# Antibody design against a VOC family protein

The target is a VOC family protein from a Clostridiales bacterium, and the sequence shown may be a single domain of it. The site is mostly loops, with adjoining helix and strand, and combines charged side chains, exposed backbone and nonpolar patches. The binder is an antibody Fv. All structures and binding effects here are inferred by computation, not observed in experiments.

Target sequence: MLKGLHHIAILASDRAETLAFYEALGFVVTENHVRAERKDEIIFMEQAGVVLELFISAGNPPRVSFPEAYGLRHVAFRVEDASAAREVLIRKGYAPQELRHDTFTGDAMFFVMDPDGLPIEIHE

Starting antibody: VH: EVKLVESGGGLVKPGGSLKLSCAASGFTFSDYWMSWIRQTPEKRLEWVATINDNGYYTYYPDSVKGRFTISKDNARNTLYLQMSSLRSGDTALYYCTRSKSPHHGMDVWGQGTTVTVSS VL: DVLMTQTPLSLPVSLGDQASISCRSSQSSDDDGYVVFVEWYLQKPGQSPKLLIYKIVRRASGVPDRFSGSGSGTDFTLKISRVEAEDLGVYYCFQTGGGINTFGSGTKLEIK

Co-folded model of the target and the binder:
């Protein structure tokens, strides 16, 4: 039935900050569509077969992360070297959480928040 | 050149009501989130209310919910705070602030207007 | 209630010193889904607070690069690499996100 992940849609408040963050993770813009009547913009970014569909709109409610609500909790991306990726993000001015190890596999991992507080997991 | 000017503060008895205003100039008021922040006599800062750019969403801490109402008039570039059932703990200097969106920080503050709740 | 515990309450320095101010959220940070953003404000005597840092690490427009923010989870720090006279005043952290909008109690930066 399903053939794979087609895309992930993410609502974001600020164009420049959002593009910079996902570009720092290695995504590149492939397409964009301004929707003047809706006062938003849709931007597609891609990396390694992953497609992000970003909805840029400034007036929406902030993400609720506590107490936790049902639904998508976080997004995880695979990396070859989590420690090196973490240092790159720090050098670029982001605030990734401490490096830690997956309790089930022992692989290195950490979280970093996107500009609107979406948890992004970087995992070996 | 970007300015926020609060008014409407004064002395009021417990249980009374007061409406604060904040006149905005030098920017596109309808593009900004607005907040009220108060500073107590002890110099503590407390968040009081937030309203989004088009006025559709409002947010309050439990301490003022049901007693205070934030609103904005985008045509008049004015933010309001309607306060009722005032208590002595509401005595403070009330600041009007703006933010580009949530988590972008309050980048412009007014000078504040003083509310004193006293018998 | 979630508290922002700000330390120290008073920080005497000499001009040119490095200064470090800490904020800690009372809310647990061990949860993978927990998100806290922190802003830093300076209030000089007789003035309104002024934004220095937002989203933990980002300097507001016009803020000198001697100011830097860091931290994650529940522990956040503002550093001033070389204190100047115009940096004196009261610093407030502000936690936003995770259902919380709470100021710290303030840190007075003053000359020894």
């Amino acid at each position: 039935m399903l053939k794979g992940l087609h895309h992930i849609a993410i609502l974001a408040s600020d164009r420049a900050e959002t593009l910079a963050f996902y570009e720092a993770l290695g995504f590149v813009v492939t397409e964009n569509h301004v929707r003047a009547e809706r006062k938003d913009e849709i931007i597609f970014m891609e990396q390694a077969g992953v497609v992000l569909e970003l909805f840029i709109s400034a007036g929406n409610p902030p993400r609720v992360s506590f107490p936790e609500a049902y639904g998508l909790r976080h997004v995880a991306f695979r990396v070859e070297d989590a420690s090196a990726a973490r240092e790159v993000l720090i050098r670029k001015g982001y605030a990734p959480q401490e490096l830690r190890h997956d309790t089930f596999t022992g692989d290195a991992m950490f979280f970093v928040m996107d500009p609107d507080g979406l948890p992004i997991e970087i995992h070996e | 050149e970007v300015k926020l000017v609060e008014s409407g503060g004064g002395l009021v008895k417990p249980g009374g009501s007061l409406k604060l205003s904040c006149a905005a100039s030098g920017f596109t008021f309808s593009d900004y989130w607005m907040s009220w922040i108060r500073q107590t006599p002890e110099k503590r800062l407390e968040w009081v209310a937030t309203i989004n750019d088009n006025g559709y969403y409002t947010y309050y801490p439990d301490s003022v919910k049901g007693r205070f109402t934030i609103s904005k008039d985008n045509a008049r570039n004015t933010l309001y705070l309607q306060m009722s059932s005032l208590r002595s703990g509401d005595t403070a200097l009330y600041y009007c602030t703006r933010s580009k969106s949530p988590h972008h920080g309050m980048d412009v503050w007014g000078q504040g207007t003083t509310v004193t709740v006293s018998s | 209630d979630v508290l922002m515990t700000q330390t120290p309450l008073s920080l005497p320095v000499s001009l040119g010193d490095q200064a470090s101010i800490s904020c800690r959220s009372s809310q647990s940070s061990d949860d993978d889904g927990y998100v806290v953003f922190v802003e830093w404000y300076l209030q000089k005597p007789g003035q309104s607070p002024k934004l220095l840092i937002y989203k933990i690490v980002r300097r507001a427009s016009g803020v000198p690069d001697r100011f830097s923010g860091s931290g994650s989870g529940t522990d956040f720090t503002l550093k001033i690499s070389r204190v100047e006279a115009e940096d004196l005043g009261v610093y407030y952290c502000f936690q936003t996100g995770g259902g919380i909008n709470t100021f710290g109690s303030g840190t007075k930066l003053e000359i020894k």

Numbering is sequential along each chain. Antibody residues are labelled heavy-chain or light-chain, and each design is compared with the parent sequence, the best one up to that point.

## 1. Light-chain Asp32, Phe37 and Arg58

Light-chain Asp32 to Ser, Phe37 to Arg and Arg58 to Phe together have a strongly negative predicted effect. In the parent sequence, Asp32 (CDR-L1) forms salt bridges with target Arg73 and Arg100 and rests on Phe111. Phe37 (CDR-L1) lies against target Asp116 and Gly117, and Arg58 (CDR-L2) against target Glu17. The new design has no reliable modelled pose. Losing the charge pairs may contribute, but no replacement is tested alone, and all are discarded.

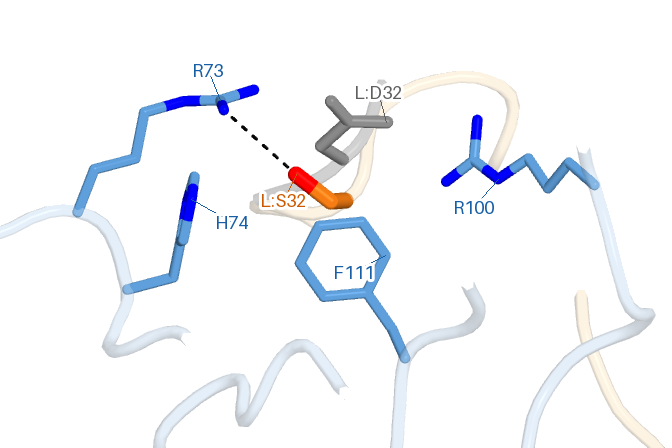
Light-chain Asp32 to Ser near target Arg73, His74, Arg100 and Phe111, with the old side chain gray, the new one orange and target residues blue. Only one of the repeated predictions is pictured each time, with dashes for its possible hydrogen bonds; a bond that most other predictions lack is treated as absent in the text.

## 2. Heavy-chain Lys100

For heavy-chain Lys100 to Leu, in CDR-H3, the predicted effect is negative. The lysine forms a salt bridge with target Asp14, which leucine cannot do, and the antibody can no longer be placed with confidence. This suggests that the charge pair helps anchor the loop, and lysine stays.

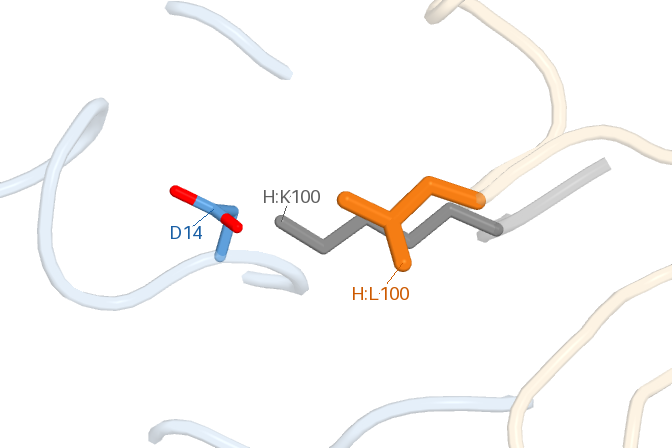
Heavy-chain Lys100 to Leu beside target Asp14.

## 3. Heavy-chain Ser101

Heavy-chain Ser101 to Arg, also in CDR-H3, has a positive predicted effect. Serine only grazes target Ser13 and Ala58, whereas arginine packs against both and hydrogen-bonds to the Ser13 backbone. Its reach probably explains the gain, which comes even though light-chain Tyr54 and Arg58 lose contact with target Glu17. Arg101 enters the parent sequence.

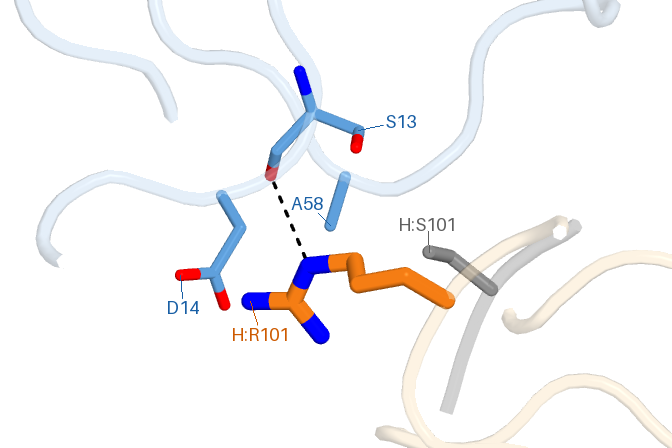
Heavy-chain Ser101 to Arg with target Ser13, Asp14 and Ala58.

## 4. Light-chain Tyr34

With light-chain Tyr34 to Arg, in CDR-L1, the predicted effect is positive. Tyrosine lies against target Ser65 and Phe66. Arginine preserves that packing, extends it to Glu68 and adds a hydrogen bond to the Ser65 backbone. Nearby charge pairs rearrange, with light-chain Asp31 releasing target Arg73 and light-chain Asp32 releasing target Arg100. A long, positive hydrogen-bond donor plausibly suits this partly acidic loop, and Arg34 is kept.

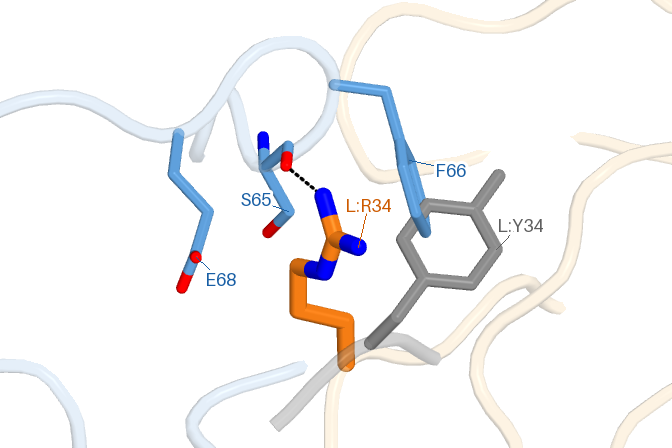
Light-chain Tyr34 to Arg with target Ser65, Phe66 and Glu68.

## 5. Heavy-chain His104

Replacing heavy-chain His104 with Asn, in CDR-H3, gives a positive predicted effect. Histidine presses against target Asp14 and Glu17 and hydrogen-bonds to Glu17, while asparagine retains only the hydrogen bond. Light-chain Lys55 now meets target Pro115, and light-chain Arg58 meets target Tyr94. The smaller side chain may let CDR-L2 settle closer. Asn104 is carried forward.

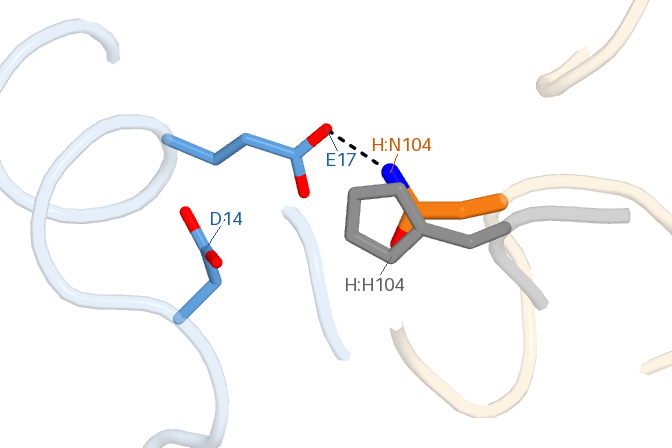
Heavy-chain His104 to Asn beside target Asp14 and Glu17.

## 6. Light-chain Asp31, Arg34 and Ile56

This design combines light-chain Asp31 to Arg, Arg34 to Tyr and Ile56 to Arg, and the predicted effect is strongly negative. Position 31, previously in marginal contact, now puts a positive charge near target Arg100. Tyr34 still packs on target Ser65 and Phe66, but lacks the Ser65 backbone bond and the Glu68 salt bridge that arginine makes in the current parent sequence. In CDR-L2, Arg56 scarcely reaches target Ala95, where isoleucine packs. Each could contribute, and none is retained.

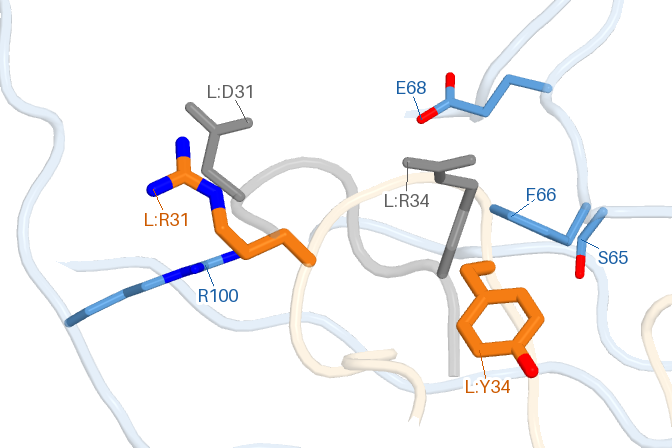
Light-chain Arg34 to Tyr and Asp31 to Arg with target Ser65, Phe66, Glu68 and Arg100.

## 7. Heavy-chain Pro102, light-chain Val35 and Ile56

Heavy-chain Pro102 to Asp, light-chain Val35 to Ala and light-chain Ile56 to Leu produce a large negative predicted effect. Asp102 still touches target Pro62, and Leu56 still touches target Ala95. In CDR-L1, Ala35 keeps valine's contact with target Met113 but loses Gln97. Heavy-chain Trp33 also leaves target Ala58, Gly59 and Asn60. Removing proline may loosen CDR-H3, though the contacts do not single out a cause. The parent sequence stands.

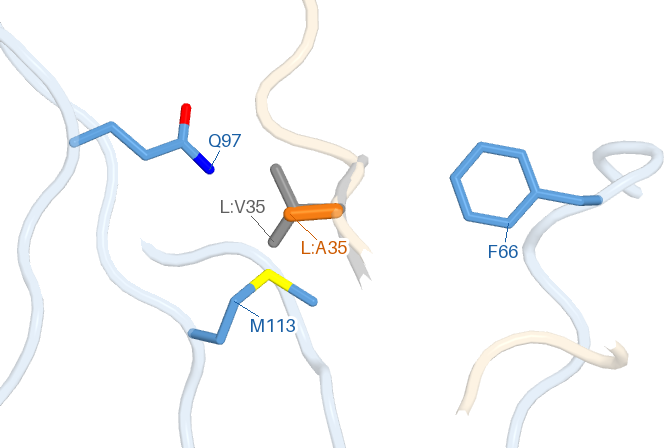
Light-chain Val35 to Ala near target Phe66, Gln97 and Met113.

## 8. Heavy-chain Trp33

The predicted effect of heavy-chain Trp33 to Ile, in CDR-H1, is about neutral. Tryptophan hydrogen-bonds to the backbone of target Ala58 and covers Gly59, Asn60 and Pro62, while isoleucine makes no lasting contact. The contacts do not explain why this loss costs so little, a reminder that a well-connected residue need not be essential. Trp33 remains.

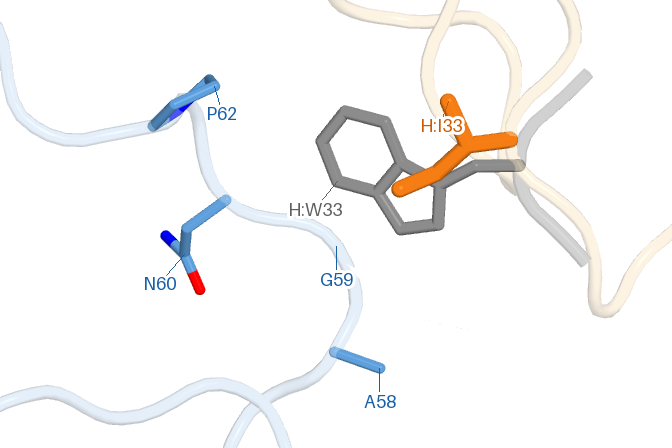
Heavy-chain Trp33 to Ile with target Ala58, Gly59, Asn60 and Pro62.

## 9. Heavy-chain Asp53 and His103, light-chain Val36

When heavy-chain Asp53 to Asn, heavy-chain His103 to Tyr and light-chain Val36 to Ile are made together, the predicted effect is positive. In CDR-H3, Tyr103 packs against target Asp116, which histidine only brushes. Position 53 (CDR-H2) stays at the fringe of the interface, and position 36 (CDR-L1) loses its faint contacts. Neighbouring light-chain Val35 gains a backbone hydrogen bond to target Ser65 and packing on Gly117, while heavy-chain Tyr59 leaves target Pro61 and Pro62. The credit belongs to the set, and all three join the parent sequence.

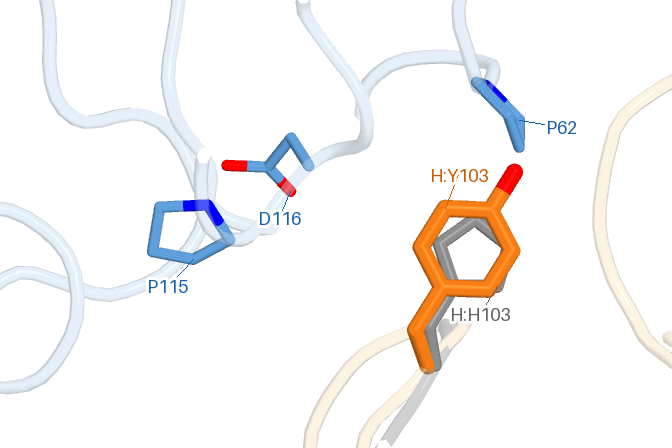
Heavy-chain His103 to Tyr with target Pro62, Pro115 and Asp116.

## 10. Heavy-chain Tyr103

Heavy-chain Tyr103 to Leu is predicted to have essentially no effect. Leucine packs against target Asp116 as tyrosine does, so the ring and hydroxyl appear dispensable. Elsewhere, light-chain Val35 gives up its new contacts while heavy-chain Trp33 and Tyr59 regain target Pro62. With no clear gain, Tyr103 stays.

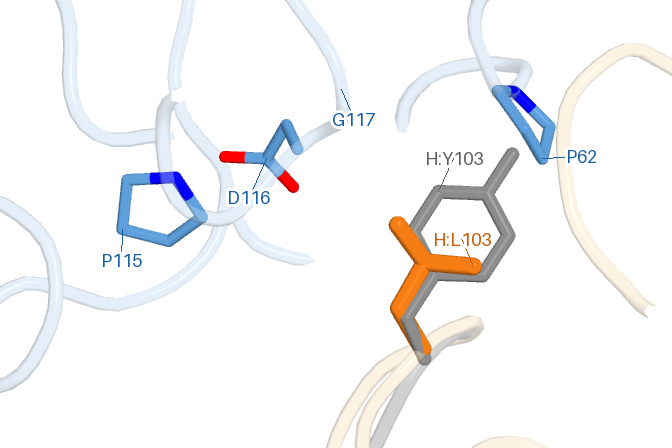
Heavy-chain Tyr103 to Leu with target Pro62, Pro115, Asp116 and Gly117.

## 11. Light-chain Arg58

A replacement of light-chain Arg58 with Ile has a negative predicted effect. Arginine hydrogen-bonds to the backbone of target Gly93 and lies along Tyr94. Isoleucine, shorter and without a side-chain donor, only skims Gly93. Reach and hydrogen bonding probably matter here, and arginine is retained.

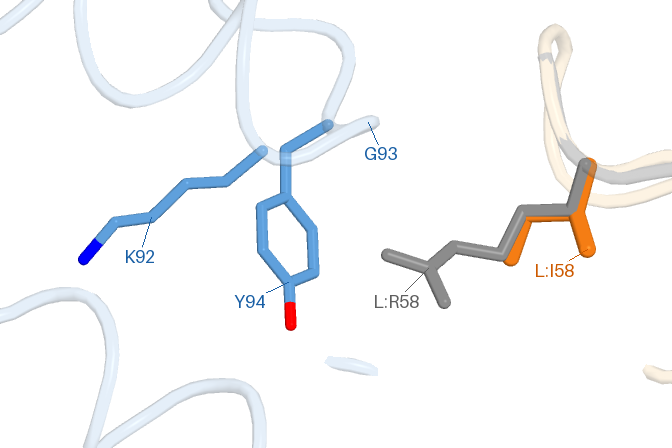
Light-chain Arg58 to Ile with target Lys92, Gly93 and Tyr94.

## 12. Heavy-chain Arg101

For heavy-chain Arg101 to Asp, the predicted effect comes out negative. The backbone bond to target Ser13 and the packing on Ser13 and Ala58 disappear, and the new carboxylate sits near target Asp14. Lost reach and charge repulsion are both plausible causes, consistent with arginine's earlier advantage over serine. Arg101 stays.

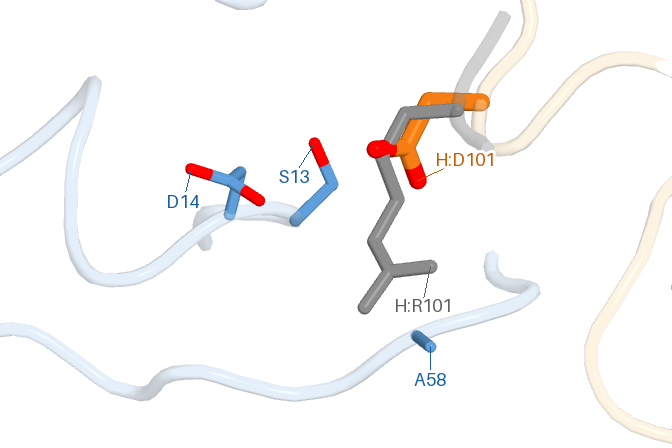
Heavy-chain Arg101 to Asp with target Ser13, Asp14 and Ala58.

## 13. Heavy-chain Trp33 and Asn104, light-chain Arg34

Heavy-chain Trp33 to Arg, heavy-chain Asn104 to Glu and light-chain Arg34 to Lys have a strongly negative predicted effect in combination. Arg33 loses tryptophan's hold on target Ala58, Gly59 and Asn60, and Lys34 loses arginine's packing on target Phe66. Glu104 trades a hydrogen bond to target Glu17 for a like-charge encounter, and light-chain Lys55 loses its salt bridge to that residue. Repulsion at Glu17 is a reasonable suspect, but it is not isolated. The set is dropped.

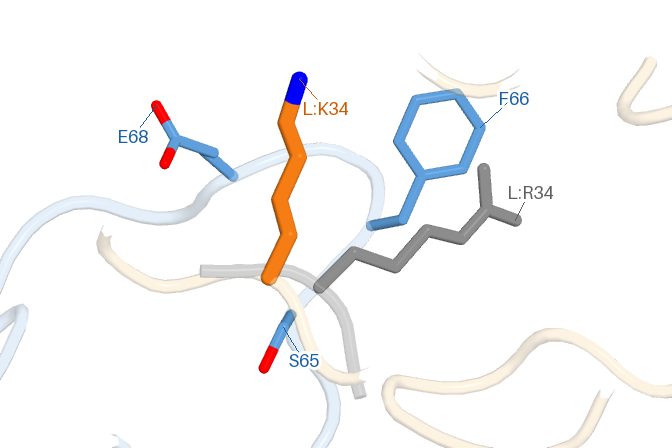
Light-chain Arg34 to Lys with target Ser65, Phe66 and Glu68.

## 14. Heavy-chain Tyr57, light-chain Arg34 and Arg58

With heavy-chain Tyr57 to Met, light-chain Arg34 to Ala and light-chain Arg58 to Tyr, the predicted effect is large and negative. In the parent sequence, Tyr57 (CDR-H2) rests on target Pro61, Arg34 on target Phe66, and Arg58 engages target Gly93 and Tyr94. No dependable pose emerges for the variant. Disturbing separate patches at once may be too much, though individual costs are unknown. The parent sequence is unchanged.

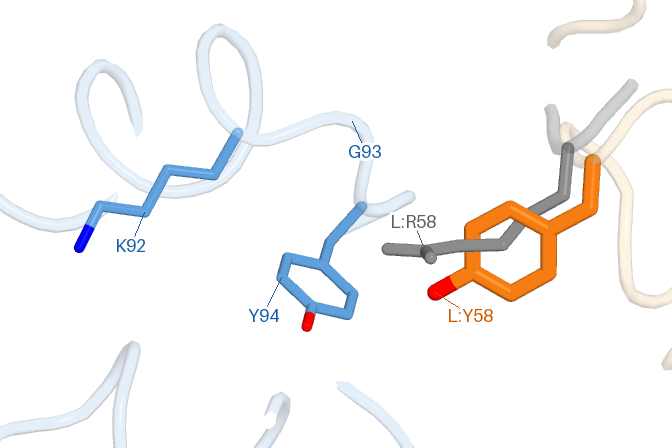
Light-chain Arg58 to Tyr with target Lys92, Gly93 and Tyr94.

## The resulting antibody

Design 9 is the best overall, with a confidently modelled interface and a large predicted improvement over the start. It carries heavy-chain Asp53 to Asn, Ser101 to Arg, His103 to Tyr and His104 to Asn, plus light-chain Tyr34 to Arg and Val36 to Ile.

Final sequence: VH: EVKLVESGGGLVKPGGSLKLSCAASGFTFSDYWMSWIRQTPEKRLEWVATINNNGYYTYYPDSVKGRFTISKDNARNTLYLQMSSLRSGDTALYYCTRSKRPYNGMDVWGQGTTVTVSS VL: DVLMTQTPLSLPVSLGDQASISCRSSQSSDDDGRVIFVEWYLQKPGQSPKLLIYKIVRRASGVPDRFSGSGSGTDFTLKISRVEAEDLGVYYCFQTGGGINTFGSGTKLEIK

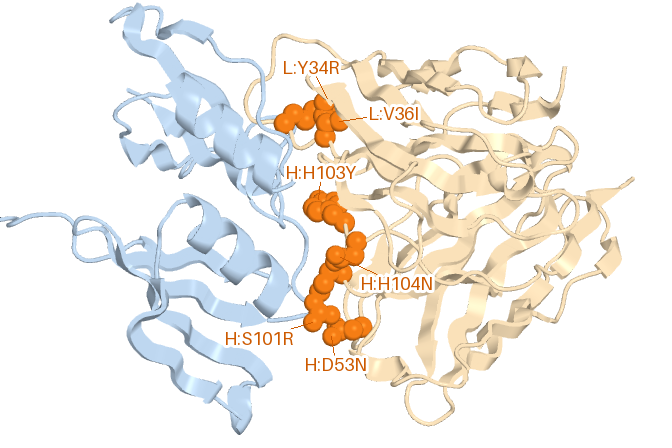
The final complex, with the target pale blue, the antibody pale orange and side chains that differ from the start as orange spheres.

## What the target wants

The predictions favor a positively charged CDR-H3 facing target Ser13, Asp14 and Glu17. Heavy-chain Lys100 supplies a salt bridge, Arg101 reaches the target backbone, and Asn104 provides a compact, neutral hydrogen bond. Heavy-chain position 103 accepts either tyrosine or leucine against target Asp116, and position 33 tolerates isoleucine.

On the light chain, they favor arginine at position 34, beside target Ser65 and Phe66, and at position 58, against target Gly93 and Tyr94. Light-chain Asp32 and Lys55 pair with target Arg100 and Glu17, while light-chain Val35, Phe37, Ile56 and Val57 provide nonpolar packing, although none of these is tested alone.

The predictions disfavor leucine at heavy-chain 100, aspartate at heavy-chain 101 and isoleucine at light-chain 58. Combined replacements also suggest, less firmly, avoiding acidic side chains near target Glu17 and basic ones near target Arg100.